# Mutating a minibinder against a DoxX family membrane protein

The target is a DoxX family membrane protein from Solirubrobacterales.

Target sequence: MRVLTRSAGPAFVVAGLLHFLKPRLYEAIMPDGLPAHRALVYASGVAEIAGGAGLMAADPRVRRWAGRWLVATLAGVFPANVHMARHAERYPDIPGGRTTLLARLPLQGAFAAWVLAAGHRSG

Starting binder sequence: SARARREMYKTILTILGFVYFQYGGPLAPPVIKLVKILKKMAYEDAKAAGDDARAERIEEKYTKLIEALKNGDPIKVMVDHMAIVND

Structure prediction before any mutation:
């Protein structure tokens, strides 16, 4: 459990950095109805970097708020994940297809629990 | 130290697992390659410490994780990843 709670900060920083290094990967999974896809990719990248860095902070209050911030970030992107699962035929390159997209929905809940636990870690 | 190295391997593995869950198929090949490197390093560290039981657990658990990554089974990837981290 200690490894998991200490890993969440770095994991979100890496994921957020990938938004700027490989924005086309994130644009490819966005719902077609959303405008300004590149700006949304960069905004979510900033949110993940900020939250991930906050989880690495020495101050426990900062860590707790960072966890809450990341839950809000995950909640904000959850509708896109639902959209993908409902329209799995549009994503033929995803291994496992609809099953994979459906499985990612409860995984987002696990990620929310993960960042909350990381925000409340001792020490 | 040996404990610090074991924690580092698990931390890197957790970052790689999260990257895999967020990006899926396009990043699976490089993630699998890196997980194979982690398996080799962790196995060799356990053998060097004379801990044959841990070395065998590493071989078994990482092999399961690699197969789950190859098959694109995200639930099994999570289960197999947790088995390594909690060992």
């Amino acid at each position: 459990m200690r490894v998991l709670t200490r890993s969440a900060g770095p994991a979100f920083v890496v994921a957020g950095l990938l938004h700027f290094l490989k924005p086309r990967l994130y644009e490819a999974i966005m719902p077609d109805g959303l405008p300004a896809h590149r700006a949304l990719v960069y905004a979510s990248g900033v949110a993940e970097i900020a939250g991930g860095a906050g989880l690495m902070a020495a101050d426990p209050r900062v860590r707790r708020w960072a966890g809450r911030w990341l839950v809000a970030t995950l909640a904000g992107v959850f509708p896109a994940n639902v959209h993908m699962a409902r329209h799995a035929e549009r994503y033929p390159d995803i291994p496992g297809g609809r099953t994979t997209l459906l499985a990612r929905l409860p995984l987002q809940g696990a990620f929310a629990a993960w960042v909350l636990a990381a925000g409340h870690r001792s020490g | 130290s040996a404990r610090a190295r074991r924690e580092m391997y698990k931390t890197i593995l957790t970052i790689l697992g999260f990257v895999y869950f967020q990006y899926g198929g396009p990043l699976a090949p490089p993630v699998i390659k890196l997980v194979k490197i982690l398996k080799k390093m962790a196995y060799e560290d356990a053998k060097a410490a004379g801990d044959d039981a841990r070395a065998e657990r590493i071989e078994e658990k990482y092999t399961k994780l690699i197969e789950a990554l190859k098959n694109g089974d995200p639930i099994k990837v999570m289960v197999d990843h947790m088995a390594i981290v909690n060992d």

All structures and outcomes here are computed predictions, and none has been tested by experiment.

## Y to M at position 23, M to H at position 78

Binder Y23, in helix 1, lies against target L18 and Y26 and hydrogen-bonds to the latter. Binder M78, in helix 4, touches target L107.

Predicted binding is weaker, so the starting design remains the current lead. The variant cannot be placed reliably on the target, leaving no contacts to explain the result.

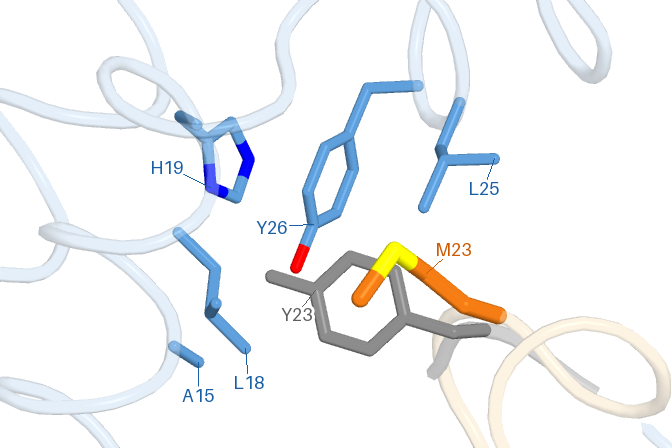
Y to M at position 23 near target L18 and Y26, with the old side chain gray, the new one orange and target residues blue. The close-ups each come from a single predicted structure, whose polar contacts are dashed; a bond that most other predictions lack is treated as absent in the text.

## Y to S at position 23, G to A at position 24

This variant removes the binder ring that meets target L18 and Y26, and adds a methyl group to a loop glycine with no stable contact.

The pair is predicted to strengthen binding greatly and becomes the current lead. Binder S23 only grazes target I29, but A24 meets target R104, V19 reaches target A15, and Q22 hydrogen-bonds to target Y26. Removing the ring may let its neighbors settle closer, though neither mutation can be credited alone.

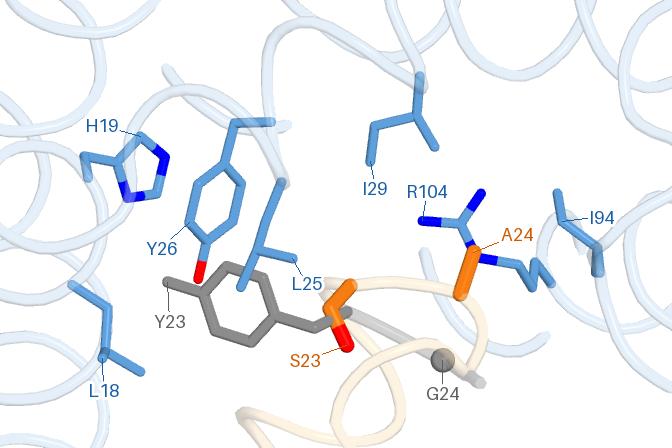
Y to S at position 23 and G to A at position 24, with target Y26, I29 and R104.

## P to M at position 26

Binder P26, in helix 2, rests on target L25. Methionine comes out ahead in the prediction and is carried forward. It keeps that contact and extends to target D93 and I94, suggesting that reaching this target loop helps in the present setting.

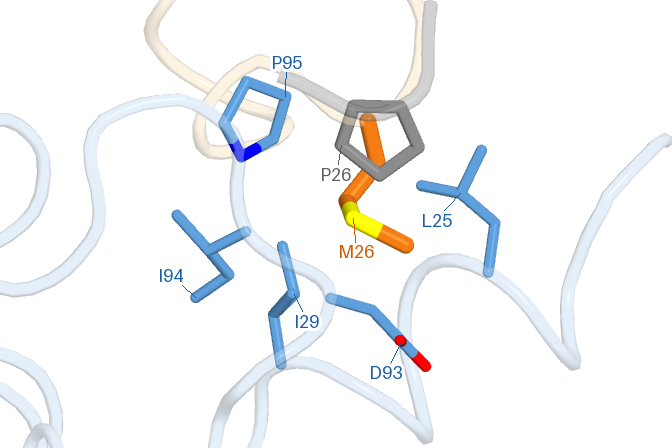
P to M at position 26, with target L25, D93 and I94.

## K to L at position 10

In helix 1, binder K10 just brushes target V3. With leucine, predicted binding is stronger, and the mutation joins the current lead. The touch stays just as light, so contacts do not explain the gain. An uncharged side chain may simply suit the nonpolar valine better.

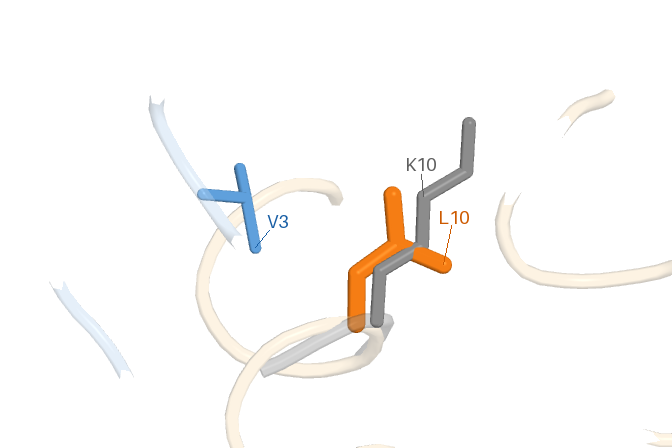
K to L at position 10, beside target V3.

## F to V at position 18

Binder F18, in helix 1, nestles among target A11, F12, A15, F111 and W114. The mutation is computed to be unfavorable and is dropped. Valine loses target F12 and A15, and binder Q22 loses its hydrogen bond to target Y26. The short, branched side chain probably cannot span the surface that the ring covers.

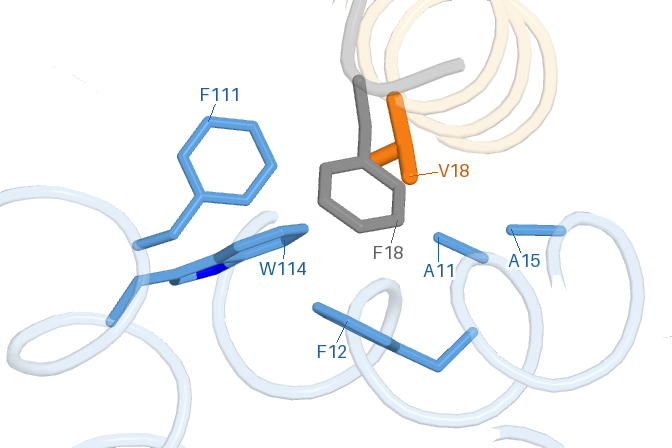
F to V at position 18, among target A11, F12, A15, F111 and W114.

## T to L at position 14, A to Q at position 24

Binder T14, in helix 1, contacts target S7 and W114, while A24 now sits against target I29, I94 and R104.

This variant comes out behind in the prediction. Binder L14 trades target W114 for V3 and L4, and Q24 adds target L101. Losing the tryptophan contact or putting an amide among nonpolar residues could each be costly.

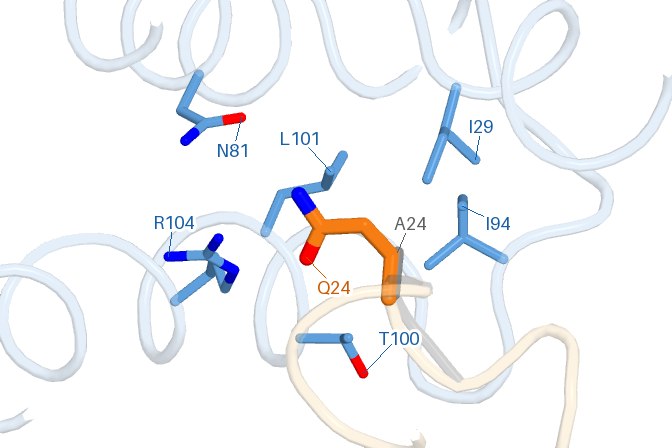
A to Q at position 24, with target I29, I94, L101 and R104.

## F to L at position 21, A to L at position 24

Binder F21, in helix 1, touches target L107 and makes a backbone hydrogen bond to target R104. Binder A24 again starts against target I29, I94 and R104.

The variant is more likely to bind, by the model, and becomes the current lead. Binder L21 shifts to target F111, L24 adds target T100, and T11 gains a hydrogen bond to target S7, while M26 lets go of target D93 and I94. Leucine plausibly fills the space around position 24 better than alanine, but the mutations' effects cannot be separated.

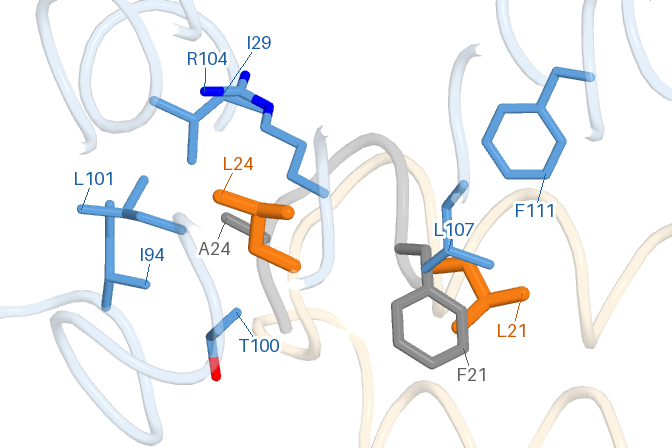
F to L at position 21 and A to L at position 24, with target I94, T100, R104 and F111.

## F to S at position 18

Binder F18 still spans target A11, F12, A15, F111 and W114. Serine is predicted to weaken binding, so phenylalanine stays. Of those partners only W114 remains, and the hydrogen bond from binder Q22 to target Y26 disappears. A small polar group likely leaves this hydrophobic patch uncovered.

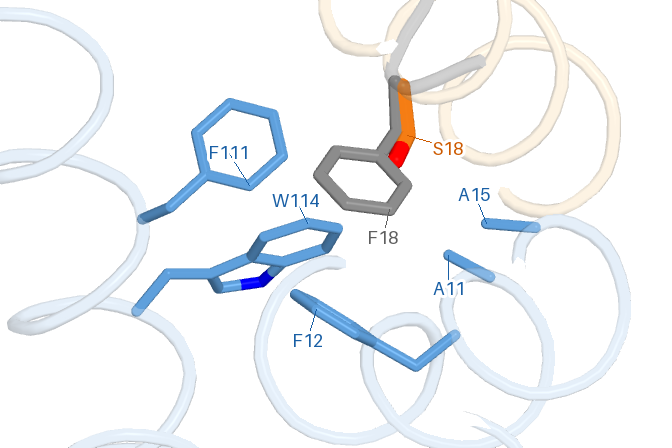
F to S at position 18, with target F12, F111 and W114.

## L to F at position 27

Binder L27, in helix 2, leans on target L25. Predicted binding is essentially unchanged, and leucine is retained. The ring also reaches target L18, K22 and Y26, but binder Q22 loses its hold on Y26 and binder M26 leaves target A28. The gains and losses may cancel.

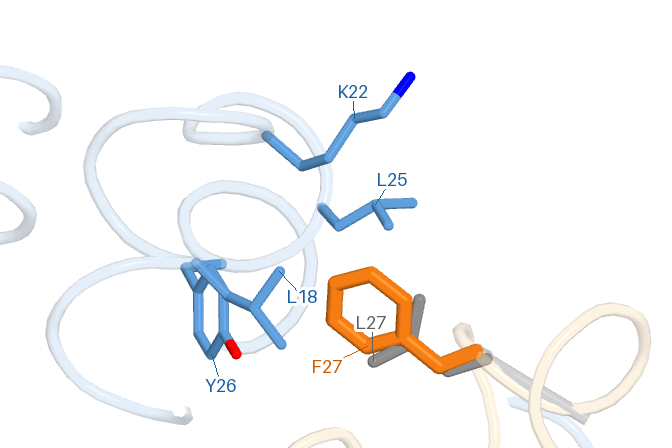
L to F at position 27, with target L18, K22, L25 and Y26.

## T to V at position 14, L to G at position 24

Binder T14 meets target S7 and W114, and L24 fits among target I29, I94, T100 and R104.

Predicted binding is weaker than for the current lead. Binder V14 keeps threonine's partners and adds target L4, whereas G24 only skims its surroundings. Lost packing and a more flexible loop are plausible causes, although valine may contribute.

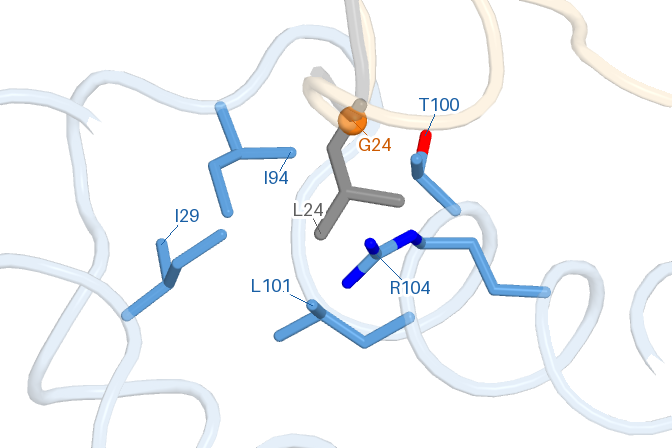
L to G at position 24, with target I29, I94, T100 and R104.

## F to Y at position 18, Q to Y at position 22

Binder F18 occupies the patch around target F111 and W114. A turn along helix 1, Q22 hydrogen-bonds to target Y26 and E48.

By the model, the variant is less likely to bind, and it is set aside. Binder Y18 keeps the same partners, while Y22 lies against target A15, L18 and Y26 without glutamine's hydrogen bonds. Their loss may be responsible, as may a hydroxyl in the nonpolar surroundings of position 18.

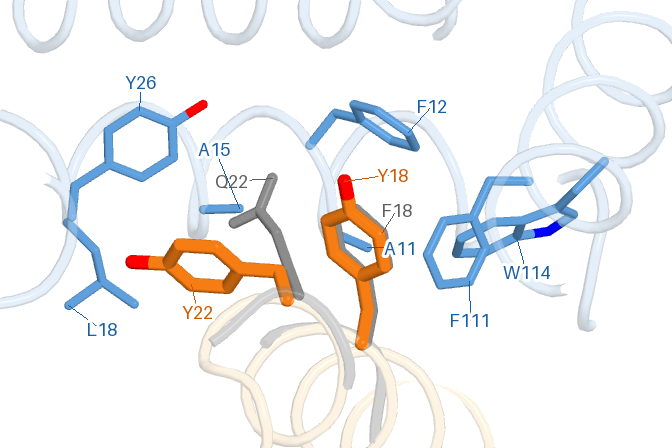
F to Y at position 18 and Q to Y at position 22, with target A15, Y26, F111 and W114.

## T to S at position 11, T to W at position 14

Both binder threonines face target S7 from helix 1: T11 hydrogen-bonds to it, and T14 sits against it and target W114.

The pair falls far behind the current lead in the prediction. Binder S11 loses the hydrogen bond, and W14 touches target L4 and S7 but not W114. Tryptophan may be too bulky here, though the lost bond could also matter.

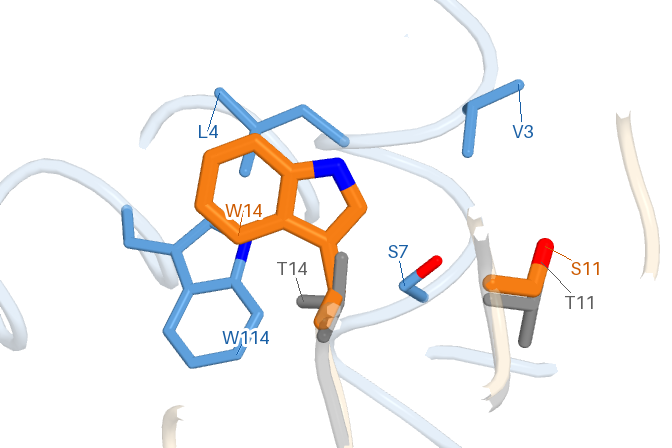
T to S at position 11 and T to W at position 14, with target L4, S7 and W114.

## L to D at position 10, S to K at position 23

Binder L10 now rests against target V3, and S23 against target L25.

Predicted binding is much weaker, and neither mutation is kept. Binder D10 still meets target V3, while K23 contacts target L25 and Y26 and hydrogen-bonds to the L25 backbone. Binder V19, M26 and I75 all lose packing. Placing charges against nonpolar side chains probably costs more than the new bond returns.

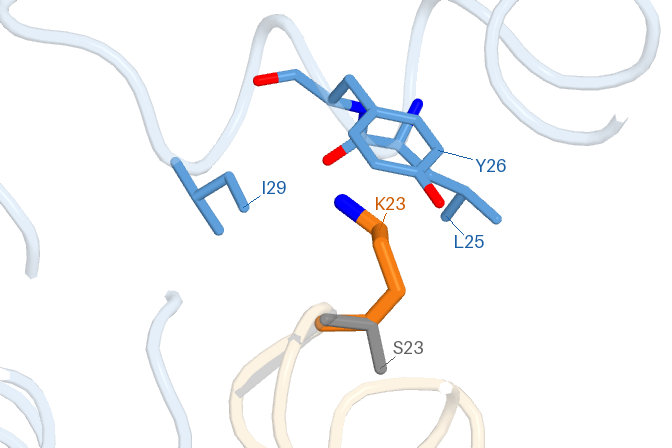
S to K at position 23, with target L25, Y26 and I29.

## L to W at position 24, I to K at position 75

Binder L24 contacts target I29, I94, T100 and R104, while I75, in helix 4, covers target A103 and L107.

The combination is computed to be strongly unfavorable and is discarded. Binder W24 adds target N81 and L101, but K75 finds no lasting partner. Lysine likely gives up useful hydrophobic packing, and tryptophan may crowd its site.

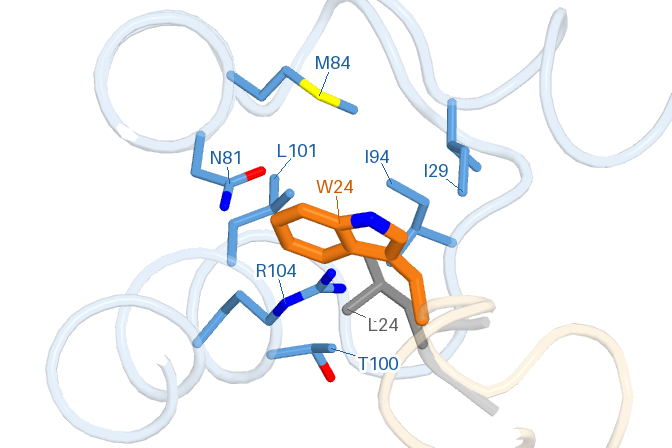
L to W at position 24, with target I29, N81, I94, L101 and R104.

## M to P at position 26

Binder M26 now touches target L25, A28 and P95. Restoring the original proline leaves predicted binding about the same, so methionine stays. Proline contacts only target L25. Methionine's earlier advantage may have depended on target D93 and I94, which it no longer reaches: a residue's value can change as its neighbors do.

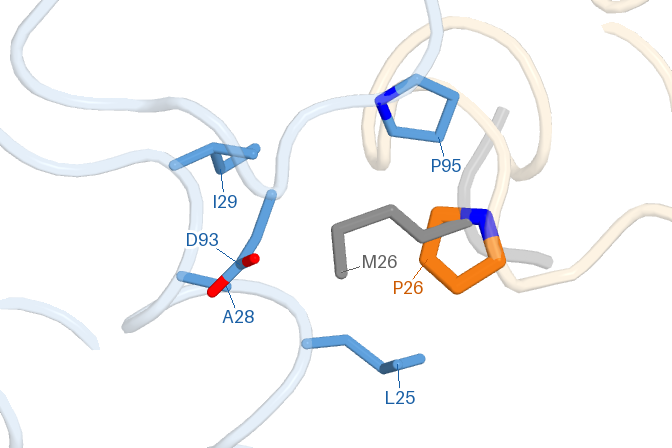
M to P at position 26, with target L25, A28 and P95.

## M to L at position 26

Leucine replaces the same binder methionine beside target L25, A28 and P95. The variant comes out level in the prediction, and the current lead stands. Leucine keeps target L25 and P95, suggesting that the A28 contact adds little.

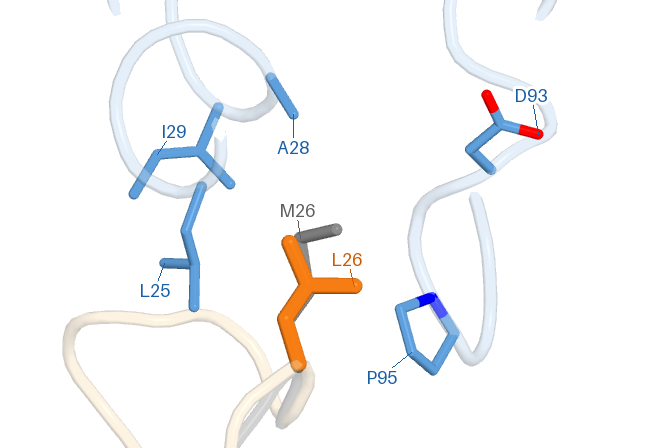
M to L at position 26, with target L25, A28 and P95.

## I to F at position 15, F to L at position 18

Binder I15, in helix 1, lies on target P10, A11 and V14, next to the patch filled by binder F18.

These mutations are predicted to weaken binding sharply. No dependable bound arrangement emerges, so contacts cannot say why. Losing the ring at position 18 would fit the valine and serine results, but extra bulk at position 15 may also hurt.

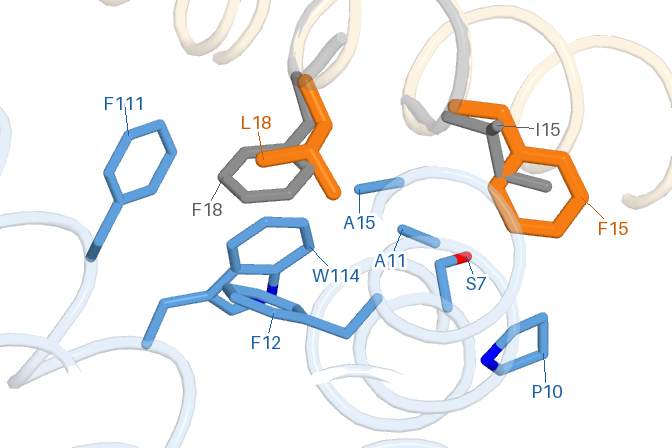
I to F at position 15 and F to L at position 18, with target P10, A11, F111 and W114.

## The final design and what the predictions favor

The best design carries L10, L21, S23, L24 and M26 in place of the starting residues. Its interface is modelled with confidence, and its predicted binding is far stronger than the starting design's.

Final binder sequence: SARARREMYLTILTILGFVYLQSLGMLAPPVIKLVKILKKMAYEDAKAAGDDARAERIEEKYTKLIEALKNGDPIKVMVDHMAIVND

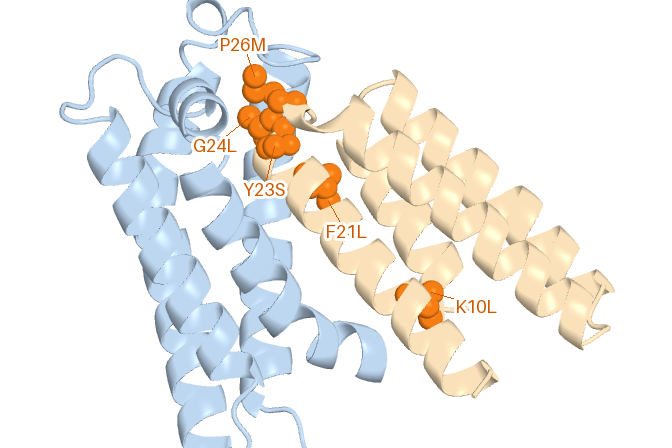
The final complex, with the target pale blue, the binder pale orange and side chains that differ from the start as orange spheres.

The predictions favor a largely hydrophobic face on binder helix 1. The clearest evidence is for F18, whose ring meets target F12, F111 and W114, and for leucine over lysine at position 10. Binder I15, V19 and L21 extend that face, while I75 and M78 in helix 4 cover target L107.

Paired mutations suggest, less certainly, a small residue at binder position 23, a medium aliphatic one at 24 and threonine at 14. They also point to preserving the hydrogen bonds from binder T11 to target S7 and from binder Q22 to target Y26 and E48. In the final setting, binder position 26 accepts methionine, leucine or proline, and 27 accepts leucine or phenylalanine.

By the model, the binder changes to avoid are shrinking position 18 and, more tentatively, placing charges at 10, 23 or 75, bulk at 14, or glycine, glutamine or tryptophan at 24.